# Shaping a minibinder against ComFB

The starting design is an 87-residue helical minibinder that rests its second and fourth helices against competence protein ComFB from Gammaproteobacteria. Every structure and binding outcome here comes from computation, not from experiment.

Target sequence: MISISNFYENLVIDQIGRTCEARQLNLDYDATQDIACLALNQLPPRYIRHTIDTIFYIPDEERASIDNAVADAVSNAIDKVTDNPR

Starting design: SRRLLRRLRRIERRGSVSPEEAVEAFRELEEFIEEVVSAEDARERARKRREALEALDVLRRIAAKAGFMSKVSLVFSIQQRELRRAL

Computed backbone of the complex, before any changes:
């Protein structure tokens, strides 16, 4: 069995939780999934086997850039989903 | 597994960890948590979940003492979330 994932998947999921908490938003599961898809589609592909193999060795400057990109993608995705509810 | 937990407790008693040891421990814990999530028997899953939570706590203390907690906080977040889902 092949086990790979996109590096950004868990970063996006984590960021959705933090941003929704900060904005006092309580989004349902469908909206959360839509947000995750939108955010991931704005981020570059980066496939990995284990998160620790990548995150442990990322230089601080690159990590800050990654965190900013994820926060921006998630913020934009939340705005899109909450501005155009299905 | 009890083998992973014994290894982690040994590292904790020693008071130091190499980068290679740390990465290997995180990888092994991730793999064990995948076993927890995929366990079909509820009693076995509950037992494995308790073992994984203990291992996670030990590894968190190791990371804090060694000074790399900020590098790995995302990994702890992921693993904690996976274990909540395994209830």
């Amino acid at each position: 069995m092949i086990s790979i994932s996109n590096f950004y998947e868990n970063l996006v999921i984590d960021q959705i939780g933090r941003t929704c908490e900060a904005r006092q938003l309580n989004l349902d599961y469908d909206a959360t999934q839509d947000i995750a898809c939108l955010a991931l589609n704005q981020l570059p592909p980066r496939y990995i086997r284990h998160t620790i193999d990548t995150i442990f060795y990322i230089p601080d400057e690159e990590r800050a850039s990654i965190d900013n990109a994820v926060a921006d993608a998630v913020s934009n995705a939340i705005d899109k989903v909450t501005d155009n509810p299905r | 597994s009890r083998r992973l937990l014994r290894r982690l407790r040994r590292i904790e008693r020693r008071g130091s960890v190499s980068p290679e040891e740390a990465v290997e421990a995180f990888r092994e814990l991730e793999e064990f948590i995948e076993e927890v999530v995929s366990a079909e028997d509820a009693r076995e899953r509950a037992r494995k979940r308790r073992e994984a939570l203990e291992a996670l706590d030990v590894l968190r203390r190791i990371a804090a003492k060694a000074g790399f907690m900020s590098k790995v906080s995302l990994v702890f977040s992921i693993q904690q979330r996976e274990l909540r889902r395994a209830l």

On binder helix 2, A22, V23 and F26 cover a hydrophobic patch formed by target I52, F56 and Y57, while R27, E30 and E31 gather around target H50. Helix 4 runs from target F56 across to N10 and D14. Each variant is made from the best design so far, called the baseline.

## The hydrophobic patch and its edges

Binder V23 lies against target I52, F56 and Y57, L29 has no steady target contact, and K71 grazes the surface near target F56. What do V23R, L29K and K71R do together?

Prediction: The variant is predicted to bind far more weakly, and cannot be placed reliably. A charge in the hydrophobic patch is a plausible cause, though V23R is not tested alone.

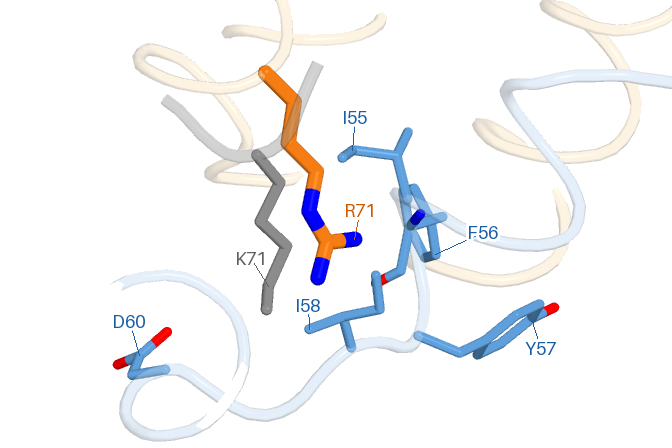
K71R, with the variant laid onto the earlier design's pose, near target I55, F56 and D60 (old side chain gray, new one orange, target residues blue). In every panel, a dashed line is a polar contact in that particular model; a bond that most other predictions lack is treated as absent in the text.

Binder E31 hydrogen-bonds to target H50, F68 meets target F56, L74 covers target L11 and I55, and S77 brushes target D14. How do E31F, F68V, L74K and S77D fare?

Prediction: Predicted affinity falls sharply, and no dependable binding mode emerges. Lysine beside nonpolar residues and aspartate beside another acid may both contribute.

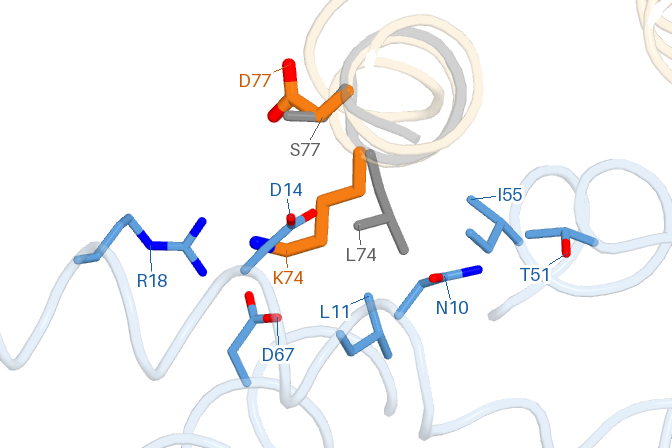
L74K and S77D near target L11, D14 and I55.

Binder R81 makes a hydrogen bond to target N10 and a salt bridge to target D14. What follows from R81M?

Prediction: Predicted binding is reduced. Methionine only skims N10, and binder V75 and I78 lose contact with target I52 and T51. Leaving D14 without a positive partner probably matters.

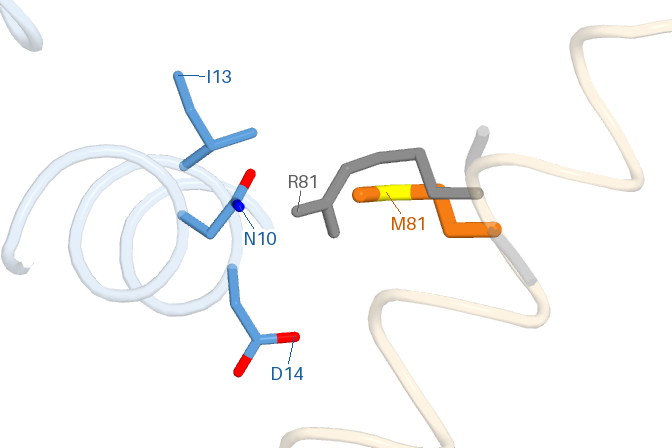
R81M beside target N10, I13 and D14.

Binder F26 leans on target I52. What does F26G do?

Prediction: This substitution is expected to hurt. Glycine hardly reaches I52, and binder V23 loses that contact too. The ring likely supplies useful packing, and glycine may also loosen the helix.

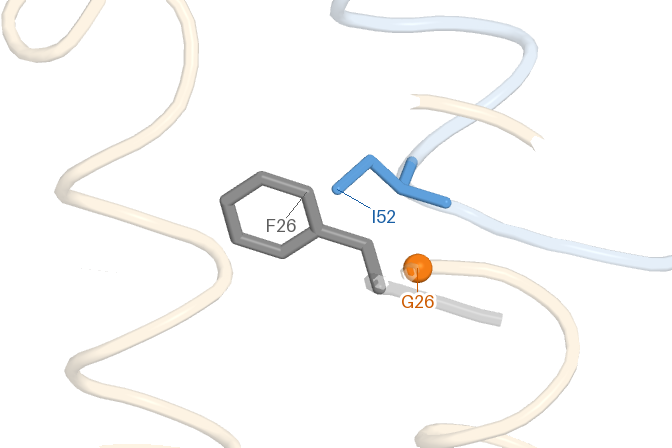
F26G beside target I52.

## Around target D14 and F56

The baseline is still the starting design, whose S77 only just reaches target D14. What happens with S77R?

Prediction: The variant is predicted to bind more tightly and becomes the baseline. R77 takes over the D14 salt bridge from binder R81, and the backbone of binder K71 gains a hydrogen bond to target R63. These gains apparently outweigh some lost packing and the nearby positive charge of target R18.

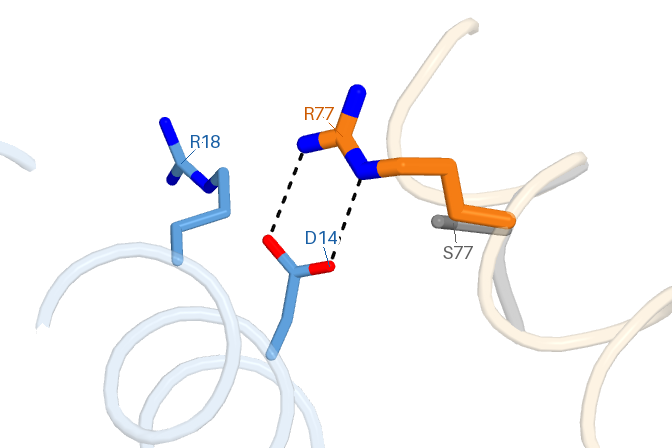
S77R with target D14 and R18.

Binder A22 sits against target F56. How does the larger side chain of A22L fare?

Prediction: Predicted binding is essentially unchanged, so alanine stays. Leucine makes only glancing contact with F56, suggesting that the extra bulk buries little more surface.

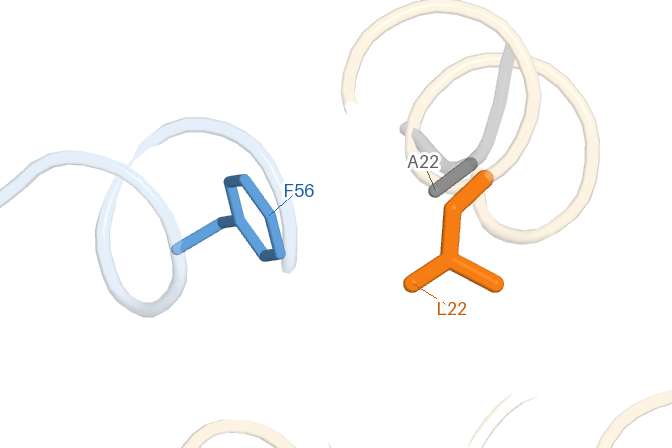
A22L beside target F56.

## The rim near target S3 and the face of helix 4

Binder E34 and E40 have no lasting target contacts, while F68 rests on target F56. What comes of E34R, E40R and F68Y?

Prediction: Predicted affinity rises, and all three enter the baseline. R34 hydrogen-bonds to target S3 and the backbone of target R49, Y68 keeps the F56 contact, and R40 remains unengaged. Binder E30 shifts its hydrogen bond from target H50 to the T51 backbone. The reach of R34 is one possible explanation, but its share is not isolated.

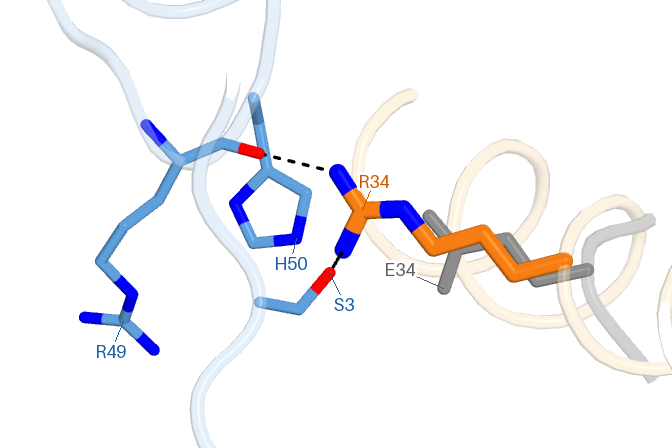
E34R with target S3, R49 and H50.

Binder R34 now holds those hydrogen bonds, L74 lies against target L11 and D14, and E82 grazes target N10. What about R34F, L74A and E82F?

Prediction: This variant is predicted to bind more weakly. F82 settles against N10, but F34 finds no partner and A74 scarcely reaches L11. The losses seem to exceed the gain.

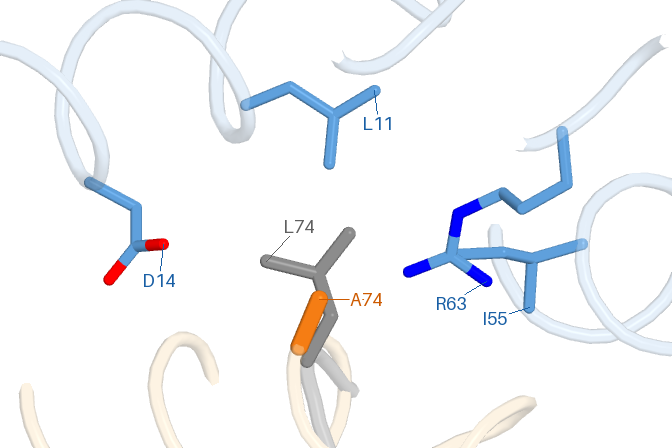
L74A near target L11, D14 and I55.

Binder K71 contacts target F56 and R63, R81 contacts target N10 and I13, and R34 and L74 sit as before. How do R34E, K71R, L74V and R81A add up?

Prediction: Predicted binding stays about level, and the baseline is kept. E34 and A81 give up their predecessors' hydrogen bonds, while V74 retains target L11. R71 adds packing against target I55, a hydrogen bond to the I58 backbone and a salt bridge to D60. Gains may offset losses, or the lost bonds may be worth little.

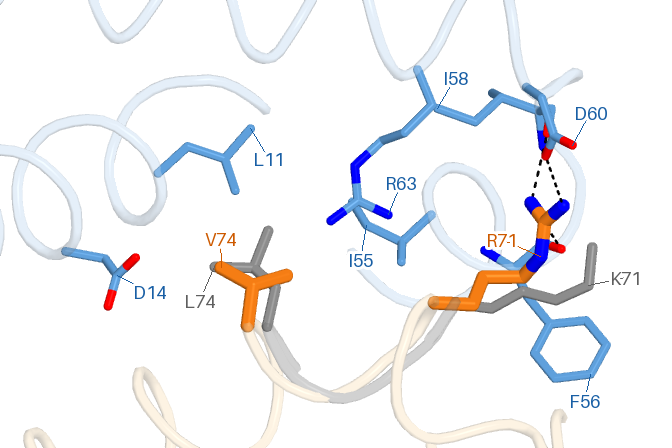
K71R and L74V among target L11, I55, F56, I58 and D60.

Binder R34 reaches target S3 and R49, Y68 meets target F56, and L87 has no regular target partner. What is the effect of R34H, Y68R and L87Q?

Prediction: Predicted affinity falls. H34 merely brushes S3, R68 still lies against F56, and Q87 adds no contact. Shorter reach at 34 or the loss of an aromatic ring at 68 could be responsible.

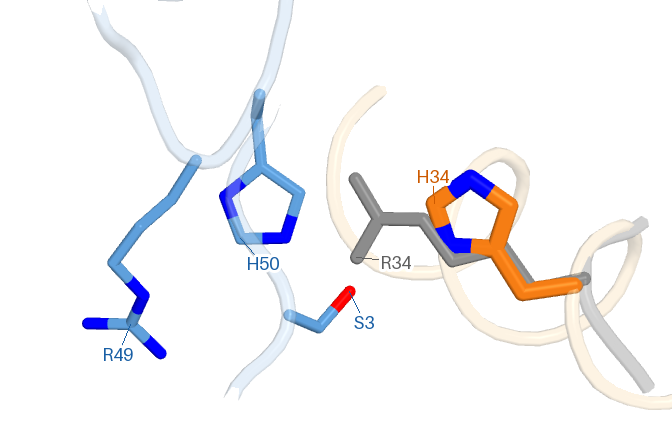
R34H near target S3, R49 and H50.

## Around target H50 and D53

Binder R27 lies along target H50 and forms a salt bridge with target D53. Binder P19, R77 and I78 meet target F56, D14 and N10, respectively. Where do P19I, R27F, R77A and I78L lead?

Prediction: Predicted binding is greatly reduced, leaving the binder's position uncertain. Removing the partners of both D53 and D14 is a likely reason.

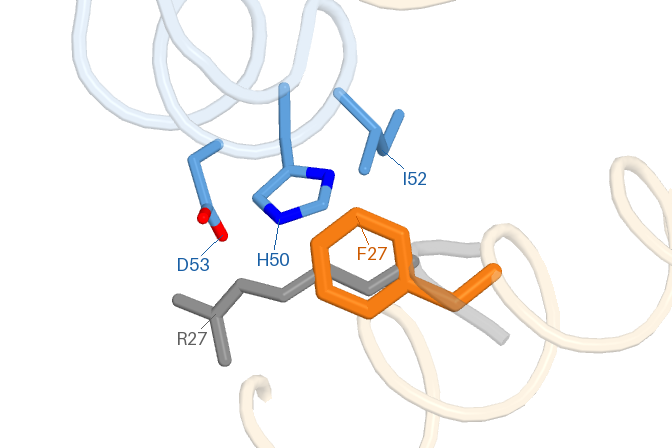
R27F near target H50, I52 and D53.

Alongside the R27 salt bridge, binder E30 hydrogen-bonds to the target T51 backbone, R34 to target S3 and R49, and R81 to target N10. What do R27E, E30A, R34E and R81N bring?

Prediction: The set is expected to hurt badly, and yields no trustworthy complex. Positions 34 and 81 change in an earlier variant without net cost, so suspicion leans toward an acid facing target D53 and the missing E30 side chain.

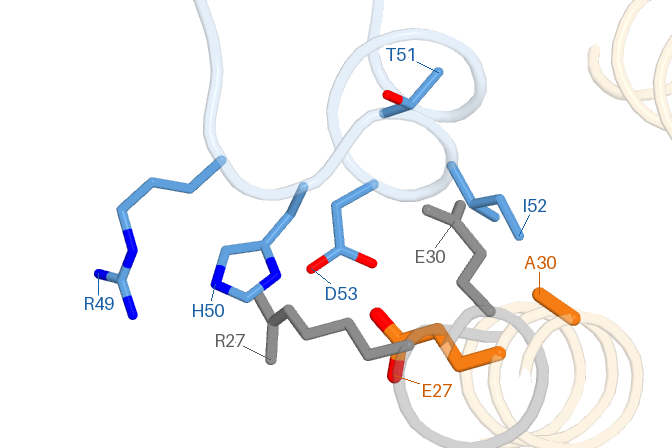
R27E and E30A near target H50, T51 and D53.

Binder R27 and R77 pair with target D53 and D14, and Y68 touches target F56. How does the design respond to R27Y, Y68M and R77Y?

Prediction: Predicted affinity drops steeply, with no convincing placement on the target. Tyrosine is large and can hydrogen-bond, but it lacks the positive charge these aspartates seem to favor. Y68M may contribute too.

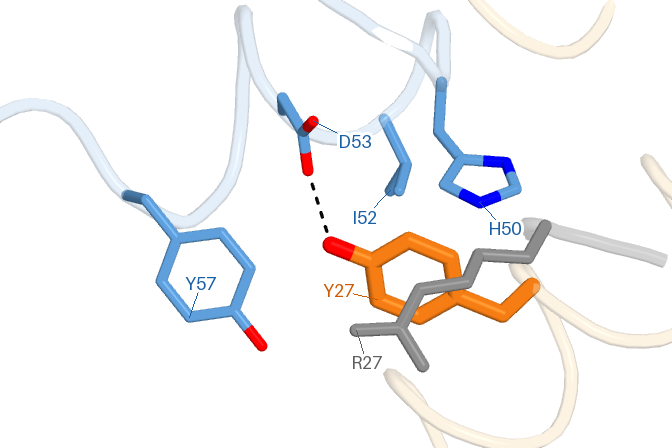
R27Y near target H50, D53 and Y57.

## The margins of helix 4

Binder S73, Q79 and Q80 make no sustained target contact, and E82 lightly touches target N10. What results from S73A, Q79Y, Q80E and E82A?

Prediction: Predicted binding is improved, and all four join the baseline. None of the new residues steadily engages the target, so the contacts do not explain the gain. Alanine's preference for helices might play a part.

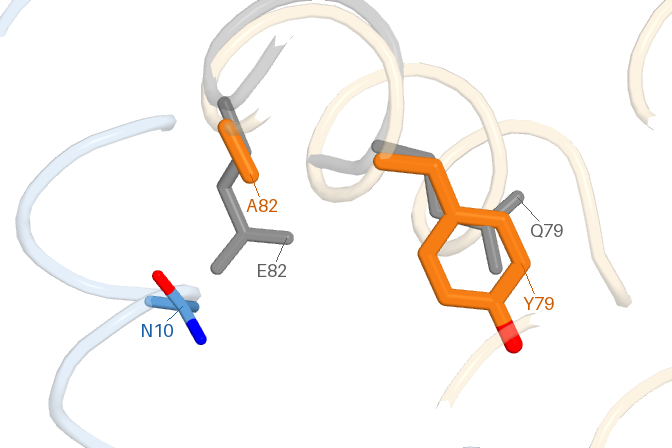
E82A and Q79Y with target N10.

## From the target T51 backbone to R63

Binder E30 nestles against target H50 and T51 and hydrogen-bonds to the backbone of T51 and I52. What does E30F do?

Prediction: The variant is predicted to bind much more weakly. F30 has no stable contact, binder E31 loses target H50, and binder R34 loses its bond to target S3. A carboxylate can accept hydrogen bonds from exposed backbone amides at the start of a helix, as a phenyl ring cannot, so E30 probably anchors this region.

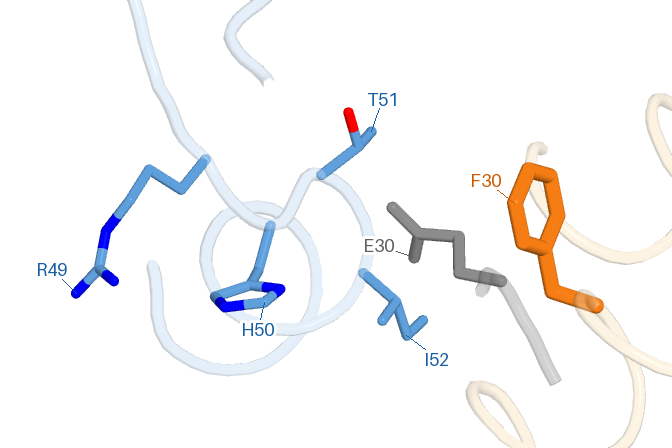
E30F beside target H50, T51 and I52.

In this baseline, binder A22 and K65 lack steady target contacts, and S70 skims target R63. What changes with A22L, K65G and S70E?

Prediction: Predicted affinity holds about steady, and none is carried forward. L22 again just grazes target F56, while G65 and E70 go unpartnered. These peripheral positions appear tolerant.

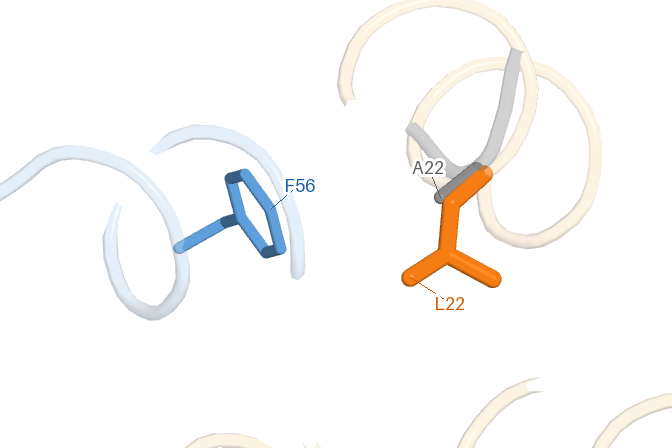
A22L next to target F56.

Binder E30 holds the target T51 and I52 backbone, K71 hydrogen-bonds to the target F56 backbone, and R77 pairs with target D14. What about E30G, K71E and R77D?

Prediction: Predicted binding is much reduced. G30 loses its hold, E71 keeps only faint contacts, and D77 sets a negative charge beside D14. Lost hydrogen bonds and repulsion plausibly combine, despite some new packing by binder valines.

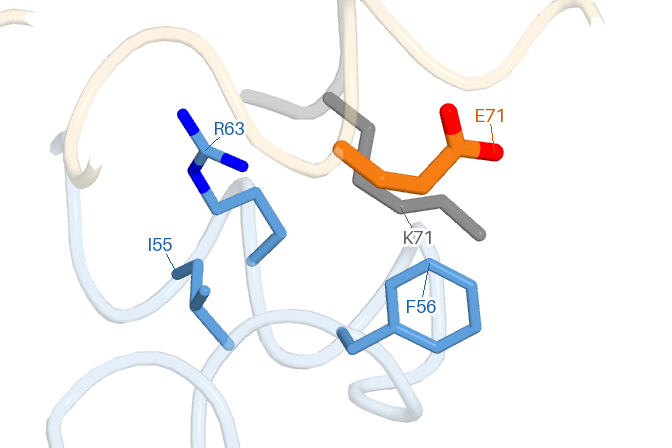
K71E near target I55, F56 and R63.

## What ComFB wants from a binder

The best design carries E34R, E40R, F68Y, S73A, S77R, Q79Y, Q80E and E82A. It is predicted to bind far more tightly than the start, with a confidently modelled interface.

Final design: SRRLLRRLRRIERRGSVSPEEAVEAFRELEEFIREVVSARDARERARKRREALEALDVLRRIAAKAGYMSKVALVFRIYERALRRAL

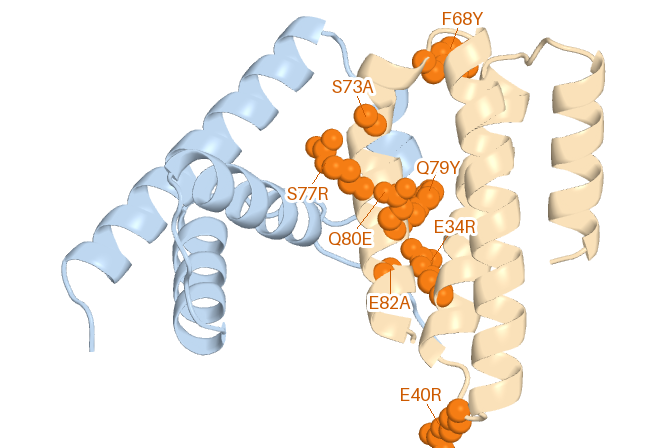
The whole final complex, with the target pale blue, the binder pale orange and side chains that differ from the start as orange spheres.

The predictions favor a hydrophobic center framed by polar anchors. Binder P19, V23, F26 and Y68 cover target I52, F56 and Y57, while nonpolar L74, V75 and I78 extend the contact to target L11, I55 and N10. Single substitutions support a bulky hydrophobic residue at binder position 26, glutamate at 30 for the target backbone, and arginine at 77 for target D14.

Grouped substitutions suggest, less firmly, arginine at binder position 27 for target D53, and long hydrogen-bond donors at 34 and 71. Binder E31 and R81 add hydrogen bonds to target H50 and N10, although R81 may matter less once R77 is present.

The predictions argue against charges at binder positions 23 and 74, acids facing the target's aspartates, removal of the arginines paired with them, and loss of the F26 ring or the E30 carboxylate.